# Substitutions in a minibinder against a DUF6129 domain-containing protein

The site on this target, a DUF6129 domain-containing protein from Pseudomonadota, posed a mixed chemical problem. Its strands and loops offered backbone groups for hydrogen bonding and a patch of nonpolar side chains, with both acidic and basic residues nearby. A binder had to cover the nonpolar surface while leaving the polar groups either paired or open to water.

Target sequence: MIAPELIETVCQALAGGNARRPGIDRELREAFPGIAFSLCDDNDIPSRHKPLTTGEGFALYGIGSNGHCATLTSDPESASGLAIALTDDDDED

Starting minibinder, 91 residues: SNDVKIMVEDNSIYAFDPAGRLVRFEVEPGKTEYVKMVDGKPVTLIRVDEYEDKNGYRVYDLTVRDPNGRVSRFLMRVSKSGEPPTLEPLN

This is the structural model for those sequences.
Amino acid sequence: MIAPELIETVCQALAGGNARRPGIDRELREAFPGIAFSLCDDNDIPSRHKPLTTGEGFALYGIGSNGHCATLTSDPESASGLAIALTDDDDED
Amino acid sequence: SNDVKIMVEDNSIYAFDPAGRLVRFEVEPGKTEYVKMVDGKPVTLIRVDEYEDKNGYRVYDLTVRDPNGRVSRFLMRVSKSGEPPTLEPLN
């Protein structure tokens, strides 16, 4: 379970175009050491999944896990980690 | 090194590296080894076998090679009923 307040804090850290800043993932892992963070391109996320939230240049997805299995979830109570999917404002213009 | 987590969806196998990147492998008939270079490091997934067990689960016999060369083997059972998949270590 990931608290909504934590999700909001992560969004604030990624705001203002920070989602693509080099080293942002390391900073997040240091700030929230109990939370697994995985980066990806938004194009790698199956389109039927809803994000937990979106911001400038990113979408956050919950990652639920059971041992070595993972699922994508839009329910923070089911999430134990976060996927940061980078969106591109000019992809395929 | 953190443990990689696996998701199977559609014709893709997804490897979640909690200290790195989510990597998508598109499964092709007859292909059993998948390697992607991410930030100069390989992430390797080998799908050794795929079959249906007596309870109707689709079973993937997977071998995963991490960037340090360590090899782990798993059985992943996927139900079509929407239940979360399970992963059983074999080594």

All structures and binding outcomes described here came from a structure prediction model, and none was measured. Each design was made from, and compared with, the best design up to that point, called the parent.

## K5E

With K5E, in the binder's first strand, the modelled interface deteriorated. Lys5 had packed against target Ser65 and His68 and hydrogen-bonded to the backbone of Gly67, whereas the variant could not be placed reliably. Glutamate is shorter and cannot donate a hydrogen bond to a backbone carbonyl, which may explain the loss.

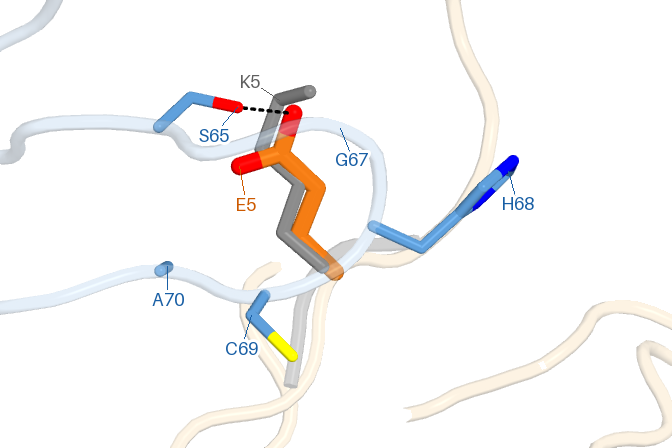
K5E is shown near target Ser65, Gly67, His68, Cys69 and Ala70, with the old side chain gray, the new one orange and target residues blue. Only one of the repeated predictions is pictured each time, with dashes for its possible hydrogen bonds; the text follows the consensus of the predictions, so the two can differ.

## P18A

The loop substitution P18A scored below the parent. The backbone of binder Pro18 had formed a hydrogen bond with target Arg29, and with alanine the binding mode became uncertain. Alanine retains the backbone carbonyl, so a more flexible loop was a likelier cause than a missing chemical group.

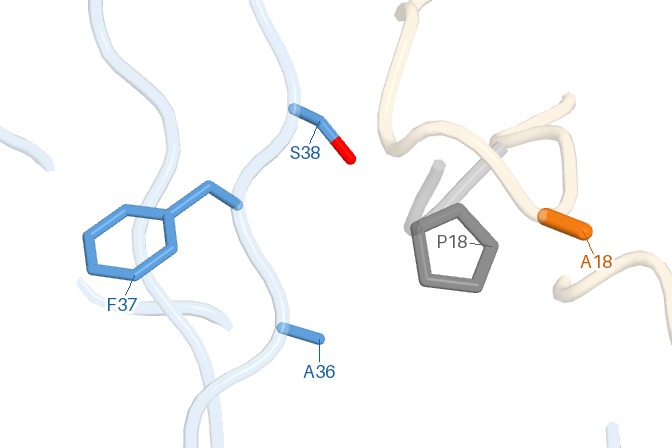
P18A is overlaid on the parent's pose beside target Ala36, Phe37 and Ser38.

## Y14H

Y14H, in the second strand, made the design less likely to bind, by the model. Binder Tyr14 had rested against target Pro46, and the variant had no dependable placement. Aromatic rings often stack well on proline, and the smaller, more polar histidine may have covered it less effectively.

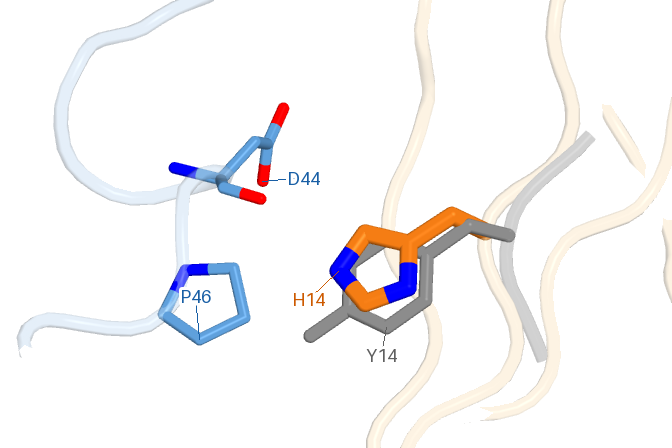
Y14H appears with target Asp44 and Pro46.

## M7G+R24F

The pair M7G+R24F scored below the parent. Binder Met7 had lain across target Ala70, Thr71 and Leu72, while Arg24, in the binder's third strand, had touched target Asp44. The model found no convincing complex for the variant. Glycine removed a nonpolar side chain and phenylalanine removed a positive charge beside an acid, so either could have been responsible.

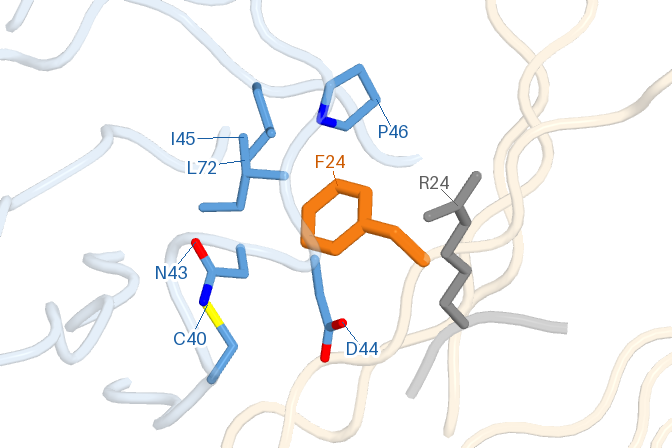
R24F is drawn among target Cys40, Asn43, Asp44, Ile45, Pro46 and Leu72.

## V4N

V4N left the modelled interface essentially unchanged and was not carried forward. Val4, in a binder loop, had hydrogen-bonded through its backbone to target His68, which Asn4 only grazed. The valine side chain therefore seemed to contribute little.

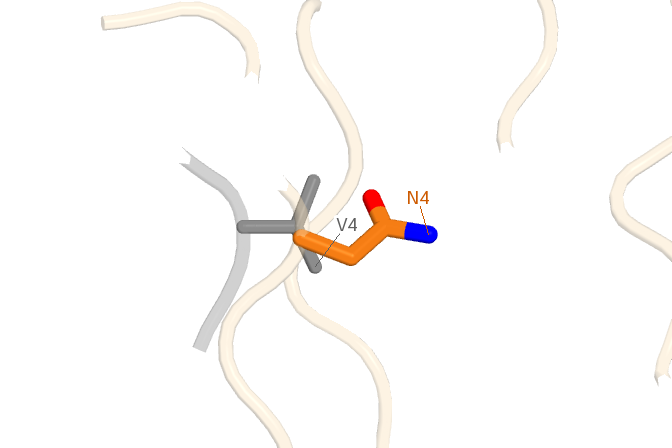
V4N is shown with no target residue close enough to draw.

## V4Y+M7I

Combining V4Y+M7I caused the modelled interface to deteriorate. The parent had used Val4 for a backbone bond to target His68 and Met7 to cover target Ala70, Thr71 and Leu72, but the variant's position was unresolved. Either the bulky loop residue or the branched strand residue could have interfered, and this design did not separate them.

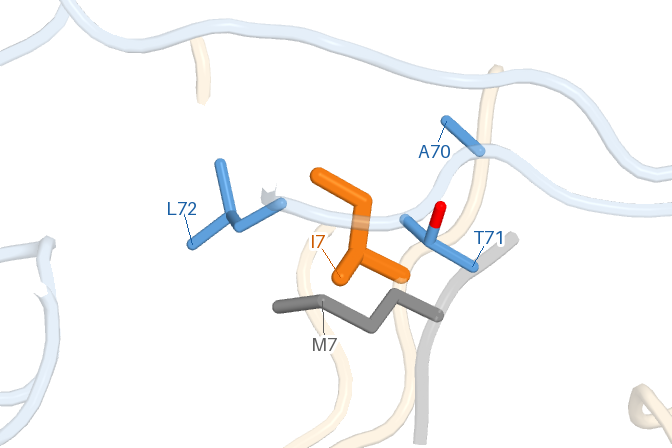
M7I is pictured against target Ala70, Thr71 and Leu72.

## M7L

By the model, M7L was less likely to bind than the parent. Methionine's packing on target Ala70, Thr71 and Leu72 gave way to an uncertain arrangement. Because leucine is also nonpolar and similar in volume, the result suggested that methionine's reach and unbranched shape mattered.

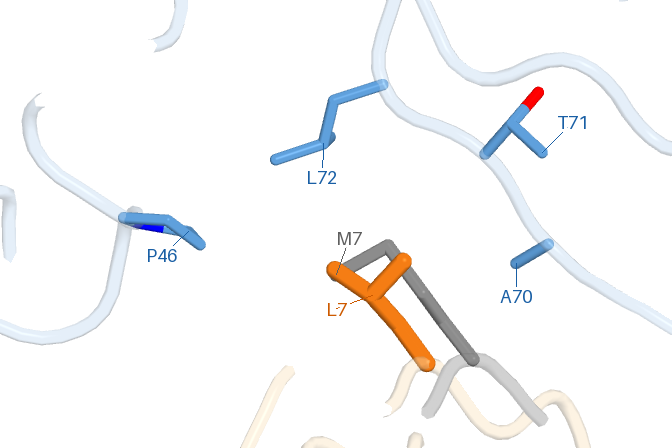
M7L is shown with target Pro46, Ala70, Thr71 and Leu72.

## I6Y+Y14D

I6Y+Y14D scored far below the parent. Binder Ile6 had paired backbone to backbone with target His68 and Ala70, and binder Tyr14 had covered target Pro46. No reliable complex emerged for the variant. Tyrosine at position 6 may have disturbed the pairing, while aspartate at 14 removed a ring and put negative charge near target Asp44. Their separate effects remained unknown.

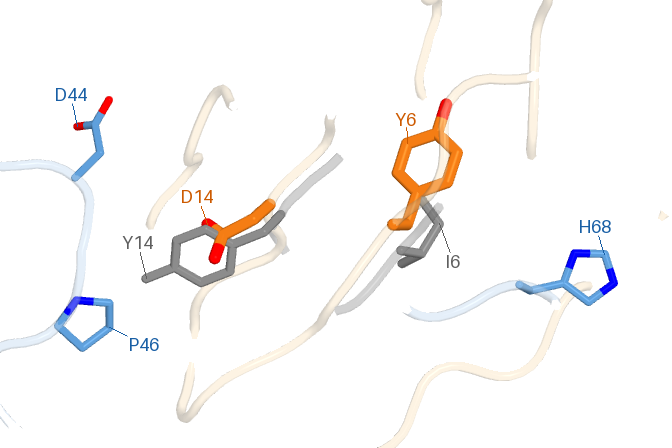
I6Y+Y14D is displayed with target Asp44, Pro46 and His68.

## D3Y

The modelled interface deteriorated with D3Y. Asp3, in the loop near the binder's amino terminus, had made no consistent contact with the target, yet the tyrosine variant could not be positioned with confidence. The contacts did not explain this result.

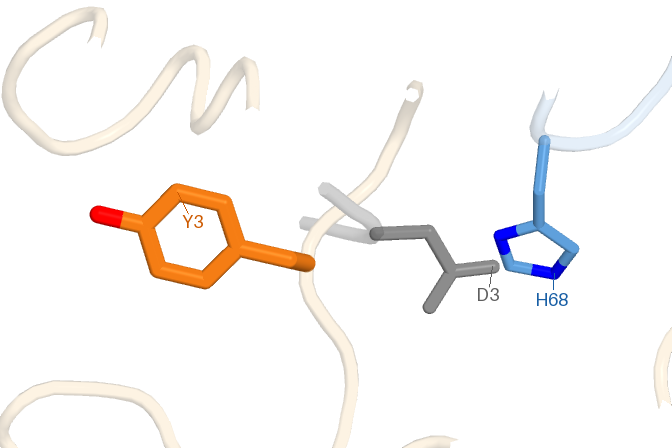
D3Y is superimposed on the parent's pose near target His68.

## M7I

M7I alone scored below the parent. The fit of binder Met7 against target Ala70, Thr71 and Leu72 was again replaced by an ill-defined complex, so M7I could have sufficed for the earlier decline of V4Y+M7I. Together with M7L, this suggested that the patch suited a long, flexible chain better than a branched one.

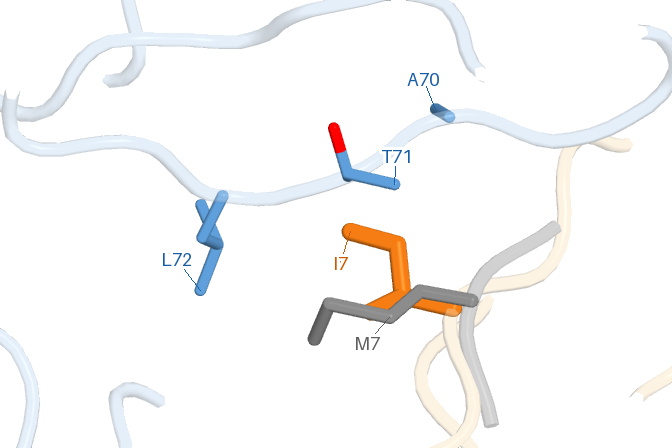
M7I is seen beside target Ala70, Thr71 and Leu72.

## D61E

With D61E, in the sixth strand, the modelled interface improved, and this design replaced the starting sequence as the parent. Neither Asp61 nor Glu61 made a persistent target contact. Elsewhere, binder Arg24 gained a salt bridge with target Asp44, and binder Pro89 came to rest against target His68. The effect was presumably indirect, perhaps a small adjustment of the binder's sheet.

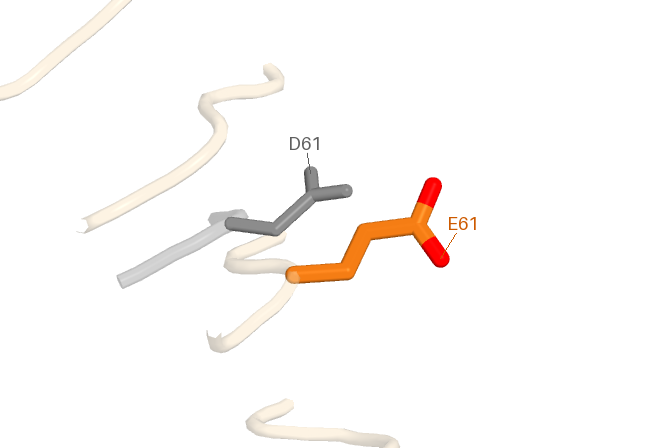
D61E is drawn without target residues, none being close enough.

## D17L

D17L, in the second strand, scored above the parent and was retained alongside D61E. Binder Asp17 had only brushed target Ser38 in this parent, and Leu17 had no stable target contact. Binder Asp3 gained packing on target His68, while the salt bridge from binder Arg24 to target Asp44 was lost. Removing a charge near the interface may have helped, but these contacts gave no clear explanation.

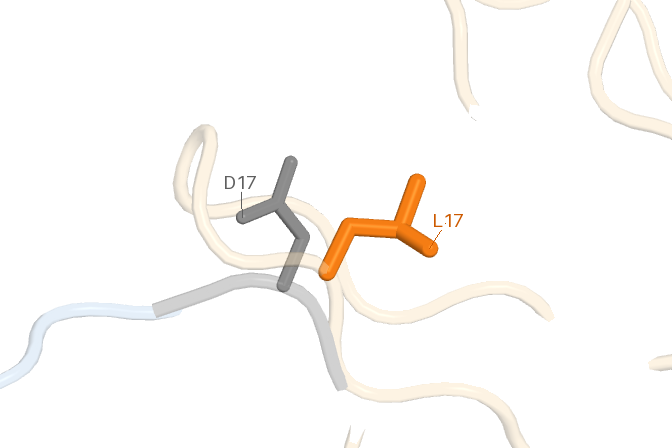
D17L appears with no target residue within drawing range.

## D10V+Y14L

D10V+Y14L made the design far less likely to bind, by the model. Asp10, in a binder loop, had formed a salt bridge with target Arg48. Binder Tyr14 had packed on target Pro46 and hydrogen-bonded to the backbone of Asp44. The variant lacked a credible binding mode. Neither aliphatic replacement could reproduce those polar interactions, although the decline could not be assigned to one substitution.

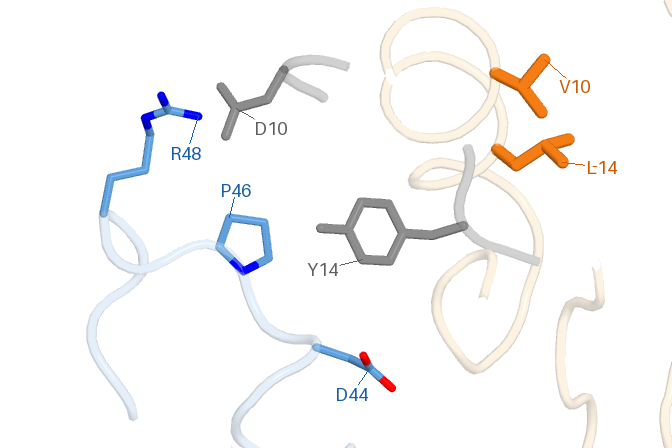
D10V+Y14L is laid onto the parent's pose with target Asp44, Pro46 and Arg48.

## R21Q+F74L

R21Q+F74L was more likely to bind, by the model, and became the parent. In the binder's third strand, Arg21 had packed against target Leu39, which Gln21 scarcely reached. In its seventh strand, Leu74 kept the contact that Phe74 had made with target His68. Leucine may have fitted better beside the histidine, or losing the arginine may have helped, but neither change was tested alone.

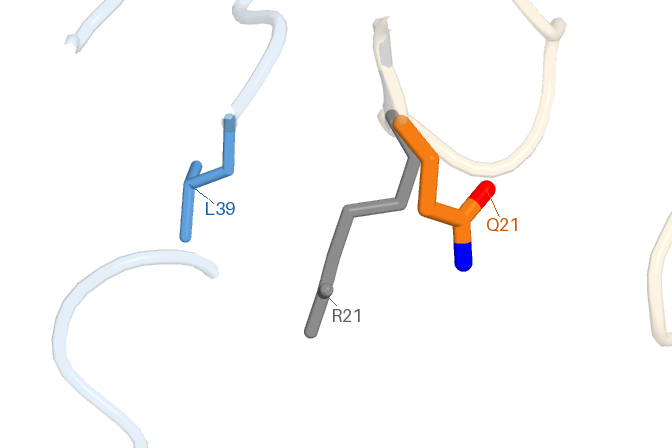
R21Q is shown next to target Leu39.

## D3E

D3E scored about level with the parent and was not kept. Both Asp3 and Glu3 lay against target His68, so lengthening this binder side chain while preserving its charge appeared to matter little.

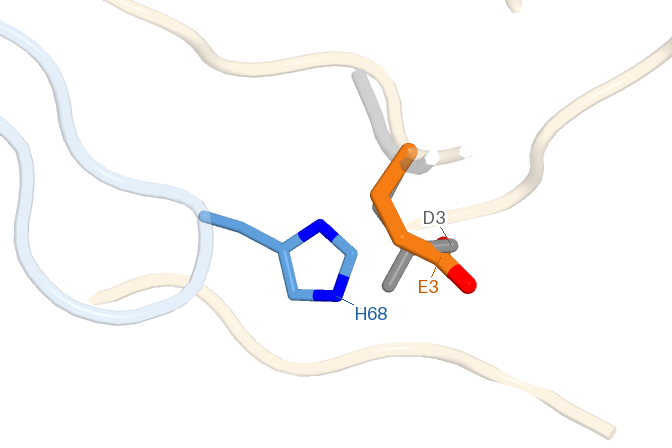
D3E is pictured with target His68.

## E9M

The modelled interface improved with E9M, in the first strand, and the substitution was carried forward. Binder Glu9 had packed on target Pro46 and His49, with a hydrogen bond to His49 and a salt bridge to Arg48. Met9 gave up those polar bonds, kept the packing and also reached target Leu72.

Elsewhere, salt bridges returned between binder Asp10 and target Arg48 and between binder Arg24 and target Asp44. Binder Tyr14 shifted its packing from target Pro46 to Asp44, binder Phe16 left target Leu72, and binder Gly20 lost a backbone hydrogen bond to target Arg29. Methionine plausibly suited the nonpolar surface between Pro46 and Leu72, while its neighbor Asp10 took over the charge pairing.

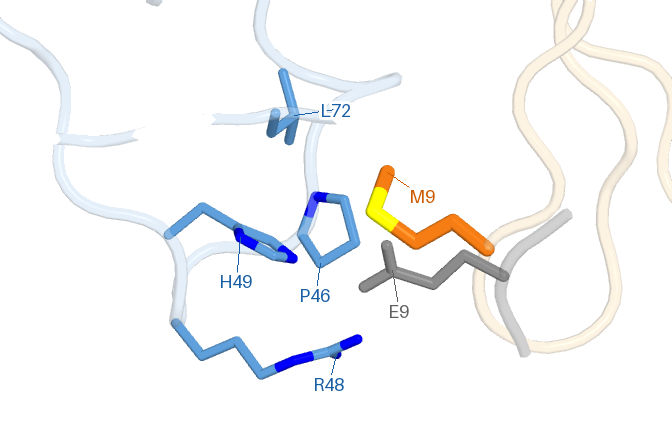
E9M is drawn with target Pro46, Arg48, His49 and Leu72.

## L87W

L87W, in the eighth strand, scored far below the parent. Binder Trp87 packed against target His68 and Cys69, as Leu87 had, so the contacts alone did not account for the decline. The larger ring may have crowded a target loop already surrounded by binder residues.

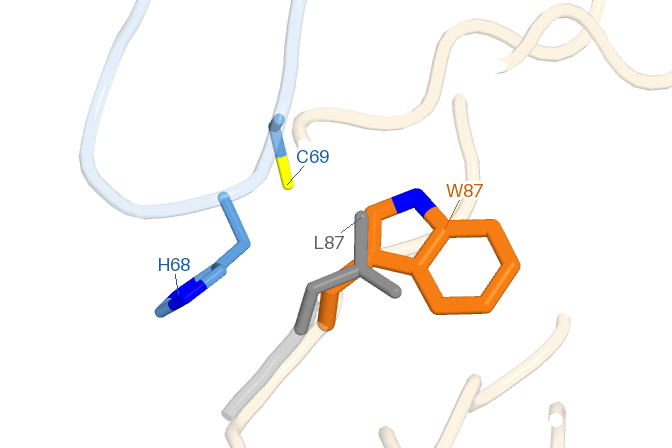
L87W is shown against target His68 and Cys69.

## D17L+R21Q+E9M+D61E+F74L

The best design overall was the one produced by E9M, which also carried D61E, D17L and R21Q+F74L. It scored far above the starting design, and its interface was predicted with confidence.

Final sequence: SNDVKIMVMDNSIYAFLPAGQLVRFEVEPGKTEYVKMVDGKPVTLIRVDEYEDKNGYRVYELTVRDPNGRVSRLLMRVSKSGEPPTLEPLN

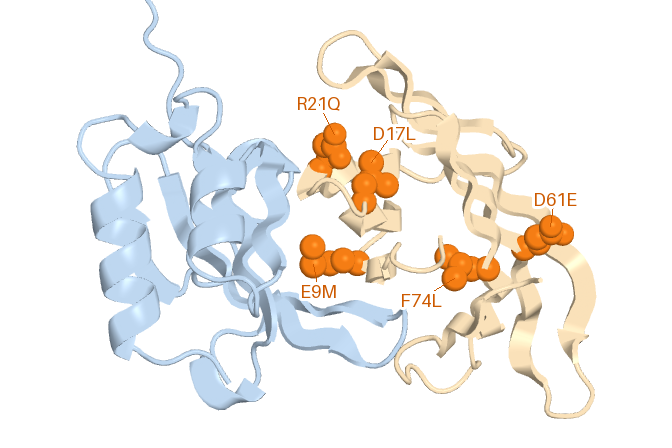
The whole final complex is shown with the target pale blue, the binder pale orange and side chains that differ from the start as orange spheres.

The predictions favored a binder anchored by backbone hydrogen bonds in two places: from Val4 and Ile6 to the target segment holding His68 and Ala70, and from Gly20 and Leu22 to target Leu39. Between these anchors, they favored long, flexible, nonpolar methionines at binder positions 7 and 9, both reaching target Leu72. Binder Phe16, which was never varied, covered target Ser38, Ile63 and Ala70.

Around that core, the model preferred lysine at binder position 5 for the target's Gly67 backbone, tyrosine at 14 for packing and hydrogen bonding, and proline in the loop at 18. Binder Asp10 and Arg24 complemented target Arg48 and Asp44, although neither was substituted alone. Binder Leu74, Leu87 and Pro89 supplied moderately sized nonpolar contacts around target His68.

The predictions disfavored branched side chains at binder position 7, charge reversal at 5, tyrosine at 3 and especially tryptophan at 87, as well as every design that replaced Tyr14. They favored Leu17 and Glu61 despite the absence of steady target contacts, so positions outside the contact surface also merited testing.